An aspartate at the start of a buried-looking strand is the landmark of this site, because two separate parts of the starting binder converge on it. It belongs to a plant-type D-glycerate 3-kinase from Alphaproteobacteria, an enzyme that uses ATP to phosphorylate glycerate; the chain used here may be only one domain of it.

Target sequence: MLSIDDFYFGKKDRNKLSKTASPLLATRGVPGTHDLQHLKKVLKIFFSKKKQSYLLPQFSKAEDDILKSKYHKLTFPYDIFILEGWCINYQGEPLVSLKKPINAMEKKLDKNLQWRKYVNKKSKEYFRAIYQKSNCSIFLKIPSFQYVFQYRKKQELGIPKNKRMTDSQLKHFISFYERITKNLLVSKHNKFDIEITIKPNHNYTTLKQNVS

Starting binder, a 73-residue minibinder: MKSLQLFPEGSSPDSEENKKKFAKFMKDFAKDMLKSYKKGESSSSVSIIFSNSEYTKLEKKAKKLLLKEIKKL

In silico complex, binder last:
Amino acid sequence: MLSIDDFYFGKKDRNKLSKTASPLLATRGVPGTHDLQHLKKVLKIFFSKKKQSYLLPQFSKAEDDILKSKYHKLTFPYDIFILEGWCINYQGEPLVSLKKPINAMEKKLDKNLQWRKYVNKKSKEYFRAIYQKSNCSIFLKIPSFQYVFQYRKKQELGIPKNKRMTDSQLKHFISFYERITKNLLVSKHNKFDIEITIKPNHNYTTLKQNVS
Amino acid sequence: MKSLQLFPEGSSPDSEENKKKFAKFMKDFAKDMLKSYKKGESSSSVSIIFSNSEYTKLEKKAKKLLLKEIKKL
């Protein structure tokens, strides 16, 4: 199983994106901060069924960059390719719905819609490249976006105290994920084959979907 | 987690041996996915992609096996 995060652009390429597309793209995470062409190349090898080894560069979140000396070794052919990502099954939204900011970050920092339009365009590209080729899609549905703050704050306790984000910094960080996360939670157009409903105490309930 | 090869090249996905390997793979994946999520290490979305159309027949079986294993957890 690979993560979409294994395909993050390195620092050089993200700095170029921040200057050419939107300053908000200096923050990795959203659609358009991953090297989709590289993922497409790996998928092309997967579908070819050709015997070959492939060295996938590792991305370090701690260094915020691609590691020159660390790789995932892939030994093709494979019968099954599994990809995880918080945004990989999001189909985007109509341009008219982008006009209204959903939070303070969009209202203050994305007044001209540059970031929203870029992220929405890239979301559609991810959907075509990944979701439309999927034989089975799974969604882990949180109760609402409000639980993202508490969940991330709990994860912050696992970081040394001098490196933790403040509550204000954390709210700003998660605001980059809000539009897509809320749309995934409420949209009937983003159909998943399997949906697992998460309760506030991290217990699970399963909803059957698309059993026909 | 890494992509896995389940079947020897040139073997039928319909053989009893390969059916058992597929079922075990899906069961182990469902357990590992939920375990990783409980630790805060999992993403909210997963896509499973088969390498060729002969495995498309296994889509309904994969979905049923995943639902069965998730319900146990």
């Amino acid at each position: 199983m690979l993560s979409i995060d294994d395909f993050y652009f390195g620092k050089k390429d993200r700095n170029k994106l921040s200057k050419t597309a939107s300053p908000l793209l200096a923050t990795r995470g959203v659609p358009g901060t991953h090297d989709l062409q590289h993922l497409k190349k790996v998928l092309k090898i997967f579908f070819s069924k050709k015997k070959q080894s492939y060295l996938l560069p590792q991305f370090s979140k701690a260094e915020d960059d691609i590691l020159k000396s660390k790789y995932h070794k892939l030994t093709f052919p494979y019968d099954i390719f599994i990809l995880e990502g918080w945004c990989i099954n999001y189909q985007g939204e109509p341009l008219v719905s982008l006009k209204k900011p959903i939070n303070a970050m969009e209202k203050k920092l994305d007044k001209n819609l540059q970031w929203r339009k870029y992220v929405n365009k890239k979301s559609k590209e991810y959907f075509r490249a990944i979701y439309q080729k999927s034989n089975c899609s799974i969604f882990l549905k949180i109760p609402s976006f409000q639980y993202v703050f508490q969940y991330r704050k709990k994860q912050e306790l696992g970081i040394p105290k001098n490196k933790r984000m403040t509550d204000s910094q954390l709210k700003h960080f998660i605001s980059f994920y809000e539009r897509i996360t809320k749309n995934l939670l409420v949209s009937k157009h983003n159909k998943f084959d399997i949906e697992i409903t998460i309760k506030p105490n991290h217990n699970y309930t399963t909803l059957k979907q698309n059993v026909s | 987690m890494k992509s896995l090869q389940l079947f020897p090249e040139g073997s039928s996905p319909d053989s009893e041996e390969n059916k058992k390997k597929f079922a075990k793979f899906m069961k182990d994946f469902a357990k590992d996915m939920l375990k990783s999520y409980k630790k805060g290490e999992s993403s909210s979305s997963v896509s499973i992609i088969f390498s060729n159309s002969e495995y498309t027949k296994l889509e309904k079986k994969a979905k049923k096996l995943l639902l069965k294993e998730i319900k146990k957890l």

That aspartate is the target's Asp79. The binder's N-terminal loop reaches it through the backbones of Leu6 and Phe7, and the end of the binder's single strand reaches it through Ser51, with Tyr55 close by. The strand itself, residues 44 to 50, runs between two target strands and hydrogen-bonds to both, from Asp79 to Gly85 on one side and from Asn135 to Leu140 on the other. Two binder helices cover the flanks. Structures and effects alike are computed by a prediction model, and no experiment has confirmed any of them.

The first round places leucine in place of Ser3, in the binder's N-terminal loop. Relative to the baseline, this substitution is predicted to make the interaction with the target stronger. Ser3 touches only the target's Tyr78; Leu3 also packs against Phe46, Leu74 and Phe81. The likely reason is that a larger, greasy side chain suits this mostly hydrophobic pocket. Leu3 is carried forward.

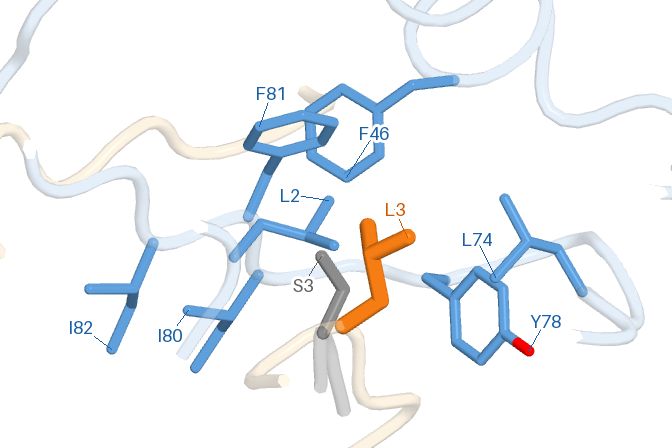
Leucine in place of Ser3 (new side chain orange, old one gray) beside the target's Phe46, Leu74, Tyr78 and Phe81 (blue). Each close-up shows one of several predicted models, with close polar atoms joined by dashes; the description keeps to bonds found in a majority of the models.

The next round combines arginine in place of Lys2, serine in place of Leu3, glutamate in place of Ser36 and phenylalanine in place of Tyr37. Predicted outcome: no change in affinity. Ser3 gives up the pocket but gains a side-chain hydrogen bond to the backbone of the target's Ile80. Residue 36, on the first helix, has no steady target contact either way, and Phe37 still packs on Leu140 and Ile198. The contacts do not show why losing Leu3 costs nothing here. The baseline stays.

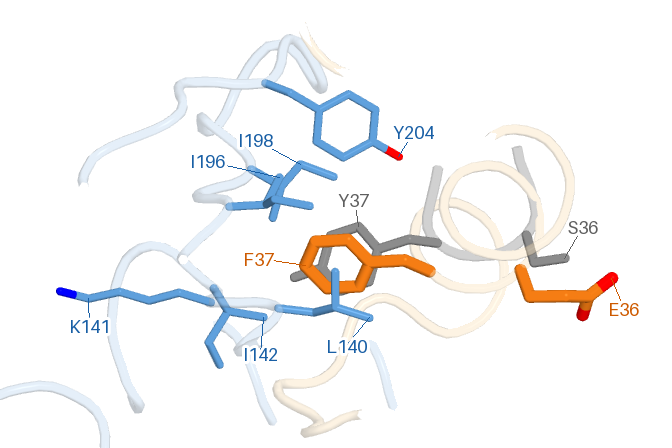
Phenylalanine in place of Tyr37 and glutamate in place of Ser36, near the target's Leu140, Ile198 and Tyr204.

Now arginine replaces Glu9, phenylalanine replaces Met33, phenylalanine replaces Tyr55 and proline replaces Glu59. As long as these substitutions are included, the binder is expected to underperform the baseline. Glu9 forms a salt bridge with the target's Lys51, whereas arginine brings like charge to it. Phe33, on the first helix, keeps Ile138 and adds Leu140. On the second helix, Phe55 nearly loses Asp79, and Pro59 drops the hydrogen bond to Asn135. Lost polar contacts probably contribute, though no single change can be blamed. None is kept.

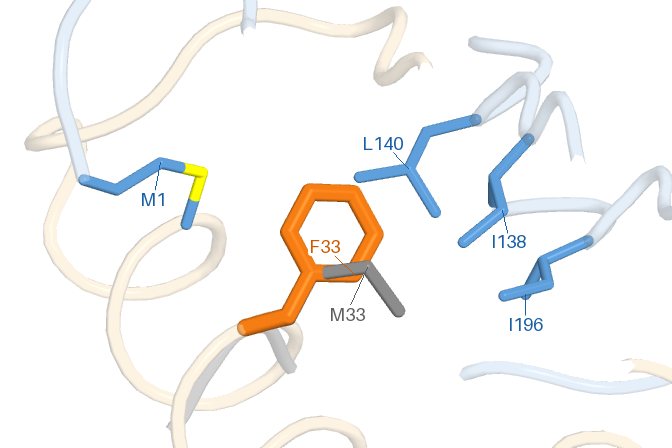
Phenylalanine in place of Met33, with the target's Ile138, Leu140 and Ile196.

This round brings arginine in place of Lys2, tyrosine in place of Phe7, lysine in place of Leu34 and leucine in place of Ile48. Relative to the baseline, the set is predicted to make the interaction weaker. Arg2 and Leu48 keep the contacts of the residues they replace. Tyr7 loses its backbone hydrogen bond to Asp79, and Lys34, on the first helix, no longer packs on the target's Ile196. Swapping a greasy residue for a charged one there plausibly hurts, but the set does not separate the effects. The baseline is unchanged.

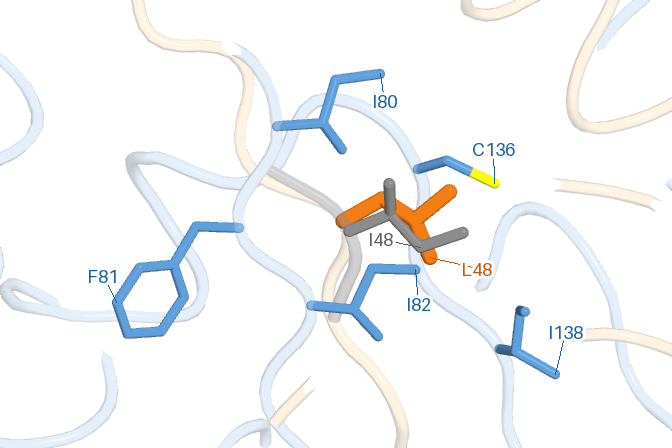
Leucine in place of Ile48, between the target's Ile82 and Cys136.

Here phenylalanine in place of Tyr37 is tested alone. Predicted outcome: no change in affinity. Both side chains pack on the target's Leu140 and Ile198 from the first helix, so the ring appears to matter more than the hydroxyl. Tyr37 remains in the baseline.

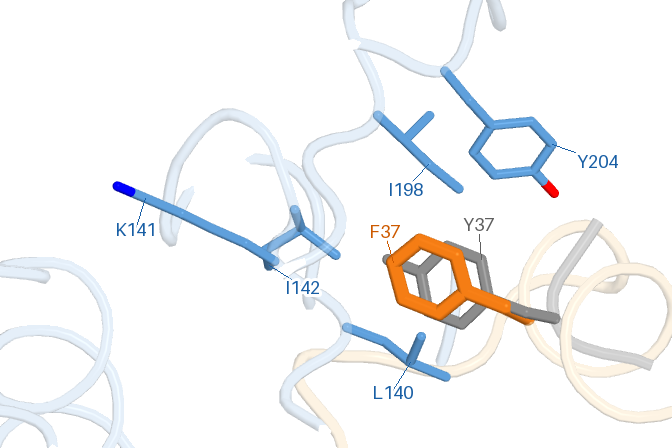
Phenylalanine in place of Tyr37, alongside the target's Leu140, Lys141 and Ile198.

Another set puts phenylalanine in place of Gln5, leucine in place of Tyr37, isoleucine in place of Val46 and serine in place of Ile48. As long as these substitutions are included, the binder is expected to fall far behind the baseline. The model no longer settles on a trustworthy placement, so there are no new contacts to read. In the baseline, Gln5 hydrogen-bonds to the backbone of Asp79, while Val46 and Ile48 sit in the central strand, the latter against the target's Ile82 and Cys136. Which change does the damage remains open, and none is kept.

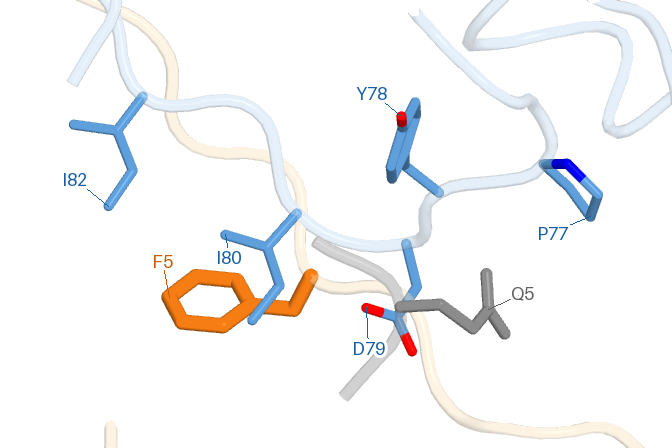
Phenylalanine in place of Gln5, with the variant laid onto the earlier design's pose, near the target's Tyr78, Asp79 and Ile80.

The following round has arginine in place of Leu3, methionine in place of Leu4, aspartate in place of Asn52 and alanine in place of Glu59. Relative to the baseline, the set is predicted to make the interaction weaker. Arg3 leaves Phe46, Leu74 and Phe81, and Met4 loses its backbone pairing with Asp79 and Ile80. Asp52 gains a salt bridge with the target's Lys49, while Ala59 gives up the hydrogen bond to Asn135. The new charge pair evidently does not make up for the other losses. The baseline stands.

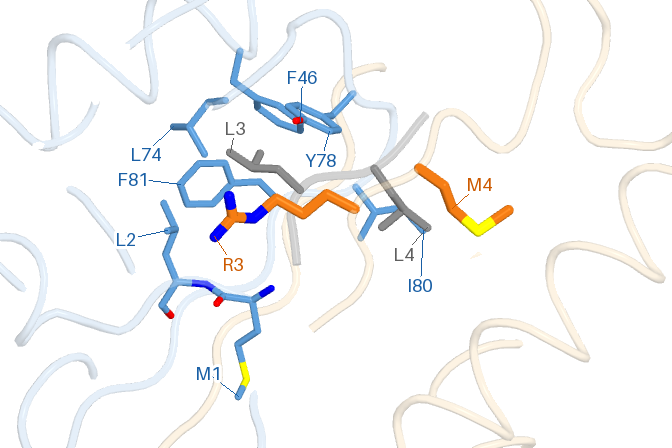
Arginine in place of Leu3 and methionine in place of Leu4, near the target's Phe46, Leu74, Tyr78 and Ile80.

Next come arginine in place of Gln5, arginine in place of Lys38, isoleucine in place of Leu66 and aspartate in place of Leu67. Predicted outcome: loss of affinity. Arg5 trades Asp79 for the backbones of the target's Thr75 and Pro77. Residue 38 makes only faint contact before and after. On the second helix, Ile66 keeps Ile194 but not Ile138, and Asp67 loses Ile194 and Leu207 altogether. A charged residue on that greasy surface is a plausible liability, though not an isolated one. Nothing carries over.

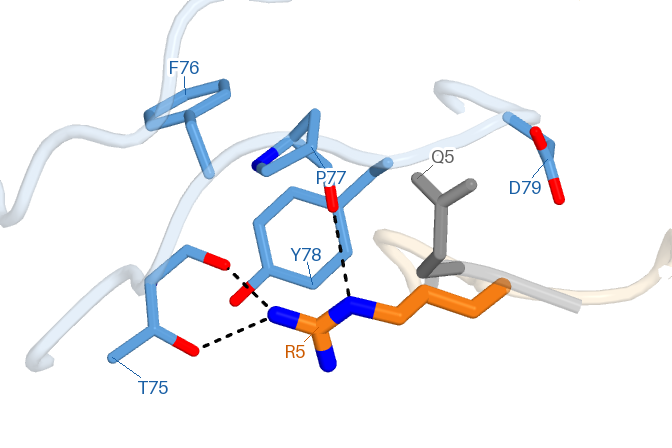
Arginine in place of Gln5, near the target's Thr75, Pro77, Tyr78 and Asp79.

In this round lysine replaces Met1, asparagine replaces Leu34, leucine replaces Tyr37 and glutamine replaces Lys38. As long as these substitutions are included, the binder is expected to underperform the baseline. Lys1 no longer packs on the target's Leu2 and Leu74, and Asn34 loses Ile196. Leu37 keeps Leu140 and Ile198 and adds Ile196, while Gln38 gains a backbone hydrogen bond to Tyr204. Less hydrophobic burial at residues 1 and 34 may explain the drop. The baseline is retained.

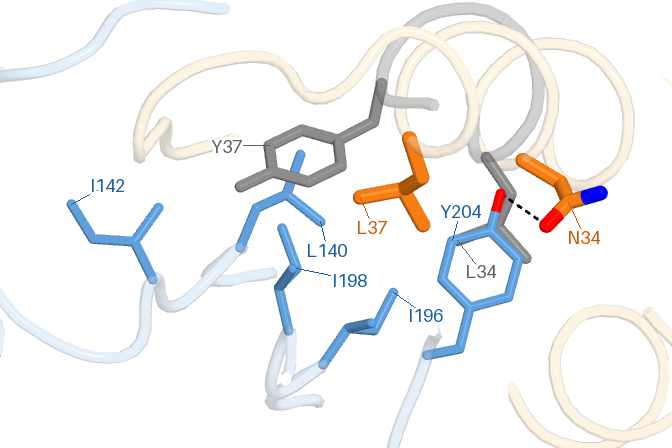
Leucine in place of Tyr37 and asparagine in place of Leu34, near the target's Leu140, Ile196 and Ile198.

The next set is valine in place of Leu4, tryptophan in place of Phe25, leucine in place of Phe29 and leucine in place of Ser47. Relative to the baseline, it is predicted to make the interaction weaker. Val4 keeps its backbone pairing but not its packing on Ile80. Trp25 holds the same contacts as Phe25, while Leu29 loses Ile82. Leu47 packs widely, on Ile88, Ile130 and Tyr131 among others, but gives up the serine's hydrogen bonds to the target's Asn89 and Ser134. Those polar partners may favor the serine. The set is dropped.

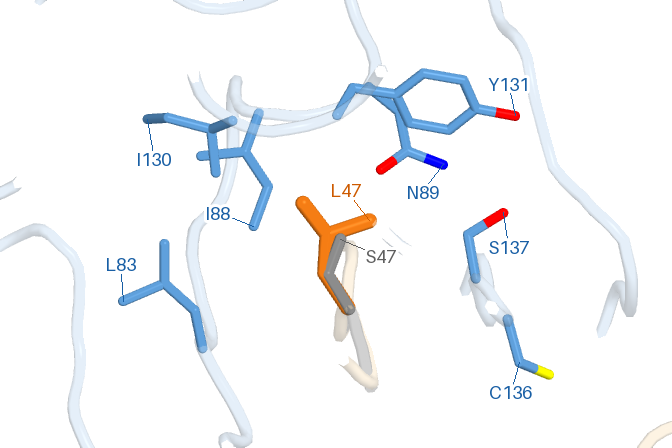
Leucine in place of Ser47, surrounded by the target's Ile88, Asn89, Ile130 and Tyr131.

Tyrosine now stands in place of Leu4, asparagine in place of Gly40, aspartate in place of Phe50 and glutamine in place of Glu59. Predicted outcome: loss of affinity. Tyr4 keeps its contacts and adds Ile82, and Gln59 keeps its hydrogen bond to Asn135. Asn40 loses a backbone hydrogen bond to the target's Tyr151, and Asp50 no longer packs on Ile80. A charge beside that isoleucine is a likely cost, but the round cannot isolate it. The baseline holds.

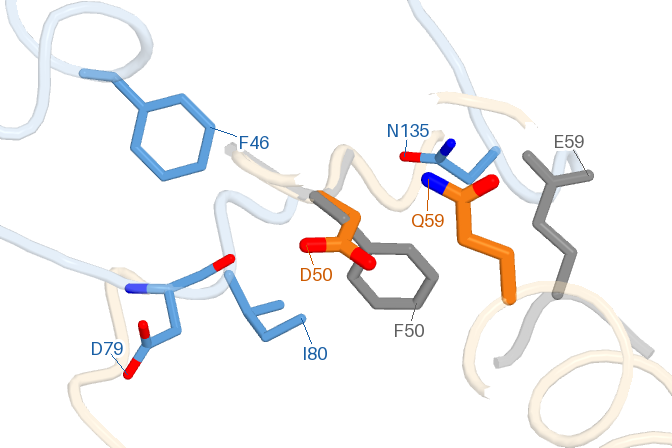
Aspartate in place of Phe50 and glutamine in place of Glu59, near the target's Ile80 and Asn135.

This round joins arginine in place of Lys2, phenylalanine in place of Ser45, isoleucine in place of Val46 and isoleucine in place of Leu67. As long as these substitutions are included, the binder is expected to outbind the baseline. Arg2 and Ile67 reproduce the earlier contacts. In the strand, Phe45 keeps its pairing with Gly85 and extends from the target's Ile88 to Asn89, Phe139 and Leu184; Ile46 now packs on Glu84 and Leu140. The added hydrophobic surface probably helps, though the four changes share the credit. All four enter the baseline.

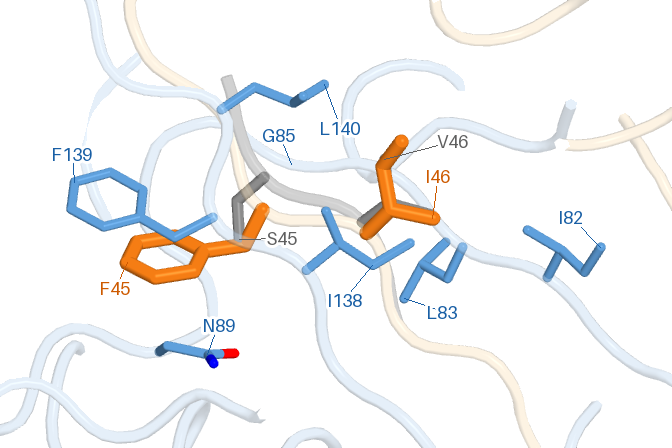
Phenylalanine in place of Ser45 and isoleucine in place of Val46, near the target's Gly85, Asn89, Phe139 and Leu140.

Valine in place of Phe29, valine in place of Leu34, isoleucine in place of Ser43 and arginine in place of Phe50 come next. Relative to the baseline, they are predicted to make the interaction much weaker. Val29 still reaches Ile82, but Val34 loses Ile196 and Tyr204. Ile43 swaps a side-chain hydrogen bond to the backbone of Ile142 for packing on Trp86 and Leu184. Arg50 keeps Asn135 and loses Ile80. Smaller helix residues and a charge near Ile80 may both weaken the fit. All four are discarded.

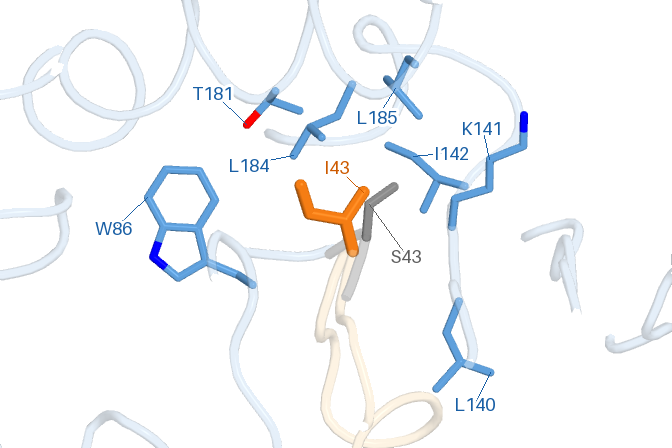
Isoleucine in place of Ser43, near the target's Trp86, Lys141, Thr181 and Leu184.

The next substitutions are glycine in place of Asn18, serine in place of Ile46, serine in place of Ile48 and isoleucine in place of Leu66. Predicted outcome: a large loss of affinity. Residue 18 has no steady target contact. Ser46 and Ser48 lose their pairing with the target's Ile138, Asn135 and Cys136 and pair instead with Gly85 and Leu83, so the strand's partners change. Small polar side chains probably hold this greasy channel poorly. The baseline is untouched.

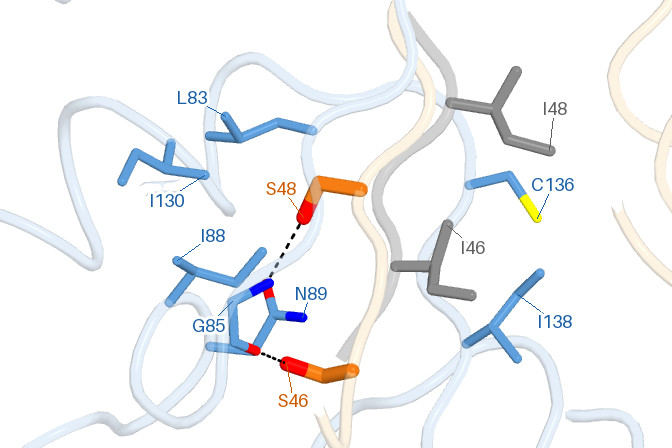
Serine in place of Ile46 and of Ile48, near the target's Leu83, Gly85, Cys136 and Ile138.

Phenylalanine in place of Leu3, isoleucine in place of Leu4, arginine in place of Gln5 and asparagine in place of Leu73 make up the following round. As long as these substitutions are included, the binder is expected to outbind the baseline. Phe3 keeps Leu3's neighbors and adds the target's Val42 and Phe76. Ile4 keeps its backbone pairing and adds Ile82, Arg5 hydrogen-bonds to Thr75, and Asn73 reaches Tyr204. The fuller pocket around residue 3 is a plausible contributor, not a proven one. All four are carried forward.

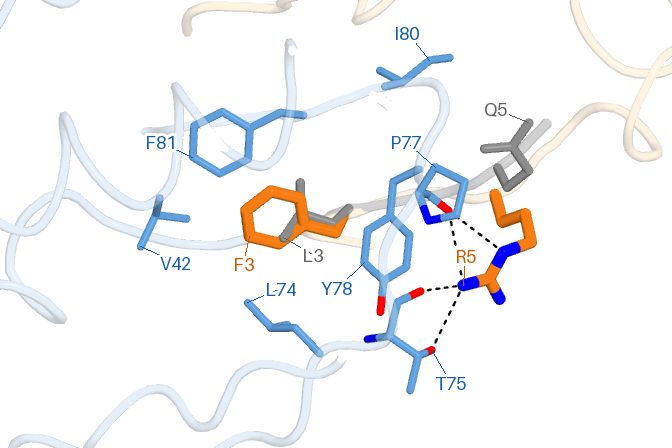
Phenylalanine in place of Leu3 and arginine in place of Gln5, near the target's Val42, Leu74, Thr75 and Tyr78.

Phenylalanine in place of Tyr37 returns alone, on the updated baseline. Relative to it, the interaction is predicted to be neither stronger nor weaker. Tyr37 now hydrogen-bonds to the backbones of the target's Leu140 and Lys141; Phe37 loses both bonds but adds packing on Ile196. The two effects may offset each other. Tyr37 stays.

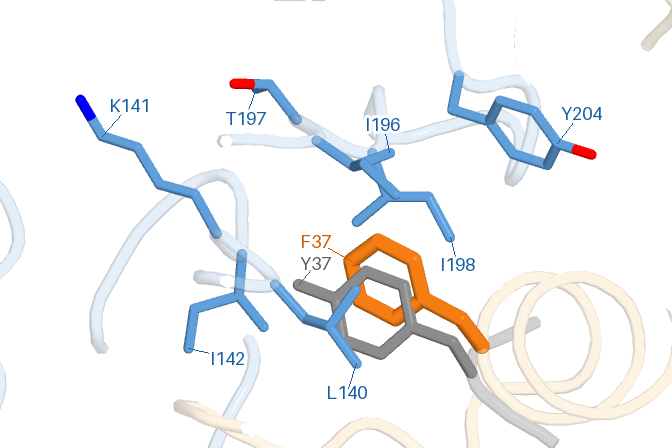
Phenylalanine in place of Tyr37, near the target's Leu140, Lys141, Ile196 and Ile198.

One more set has arginine in place of Ile4, valine in place of Phe29, glutamine in place of Ser44 and tyrosine in place of Glu59. Predicted outcome: a large loss of affinity. Arg4 keeps its backbone pairing but no longer packs on Ile80 and Ile82, and Val29 hardly reaches Ile82. Gln44 loses the serine's hydrogen bond to Glu84, while Tyr59 exchanges Asn135 for a hydrogen bond to Asp193. Charge in place of grease at residue 4 is a likely contributor. None is adopted.

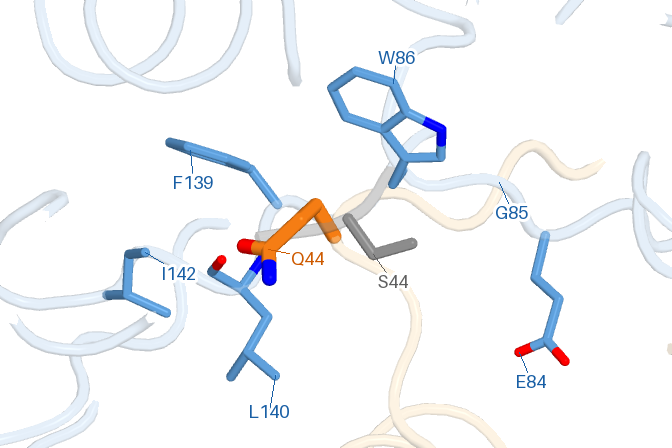
Glutamine in place of Ser44, near the target's Glu84, Gly85, Trp86 and Phe139.

The best design is therefore the one that gained Phe3, Ile4, Arg5 and Asn73, on top of Arg2, Phe45, Ile46 and Ile67. It is predicted to bind far more strongly than the starting binder.

Final sequence: MRFIRLFPEGSSPDSEENKKKFAKFMKDFAKDMLKSYKKGESSSFISIIFSNSEYTKLEKKAKKLLIKEIKKN

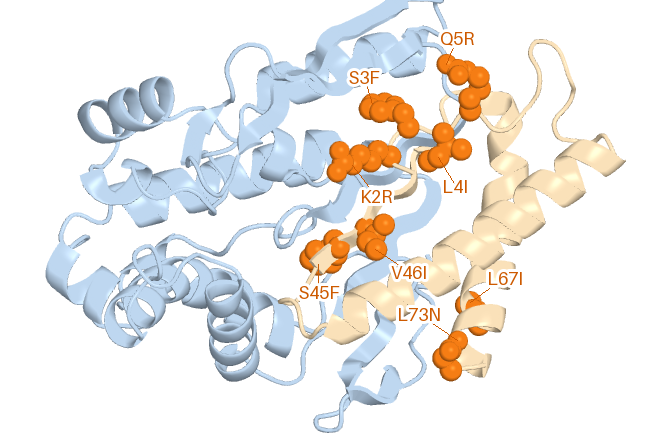
The whole final complex, with the target pale blue, the binder pale orange and the side chains that differ from the start as orange spheres.

For this target, the predictions favor a binder strand that pairs with both neighboring target strands. Isoleucine at residues 46 and 48 fits that role; both sets with serine at 48 fall far behind. Residue 45 seems to want a large aromatic, and residue 47 a serine, though each was tested only in company. Residue 3 favors a hydrophobic side chain: leucine helps on its own, phenylalanine appears in a better set and arginine in a worse one, but a set returning to serine holds level. Residue 4 is best kept as isoleucine, with its backbone pairing intact. Residue 5 is less clear, since arginine appears in both a better and a worse set.

On the first helix, keep Phe29 and Leu34, whose replacements appear only in weaker sets; at residue 37, tyrosine and phenylalanine serve equally well. On the second, keep Glu59 facing Asn135 and a greasy residue at 67. Above all, avoid charge where the binder meets Ile80, Ile82 and Ile194, and treat every lesson drawn from a combined set as a lead to be tested singly.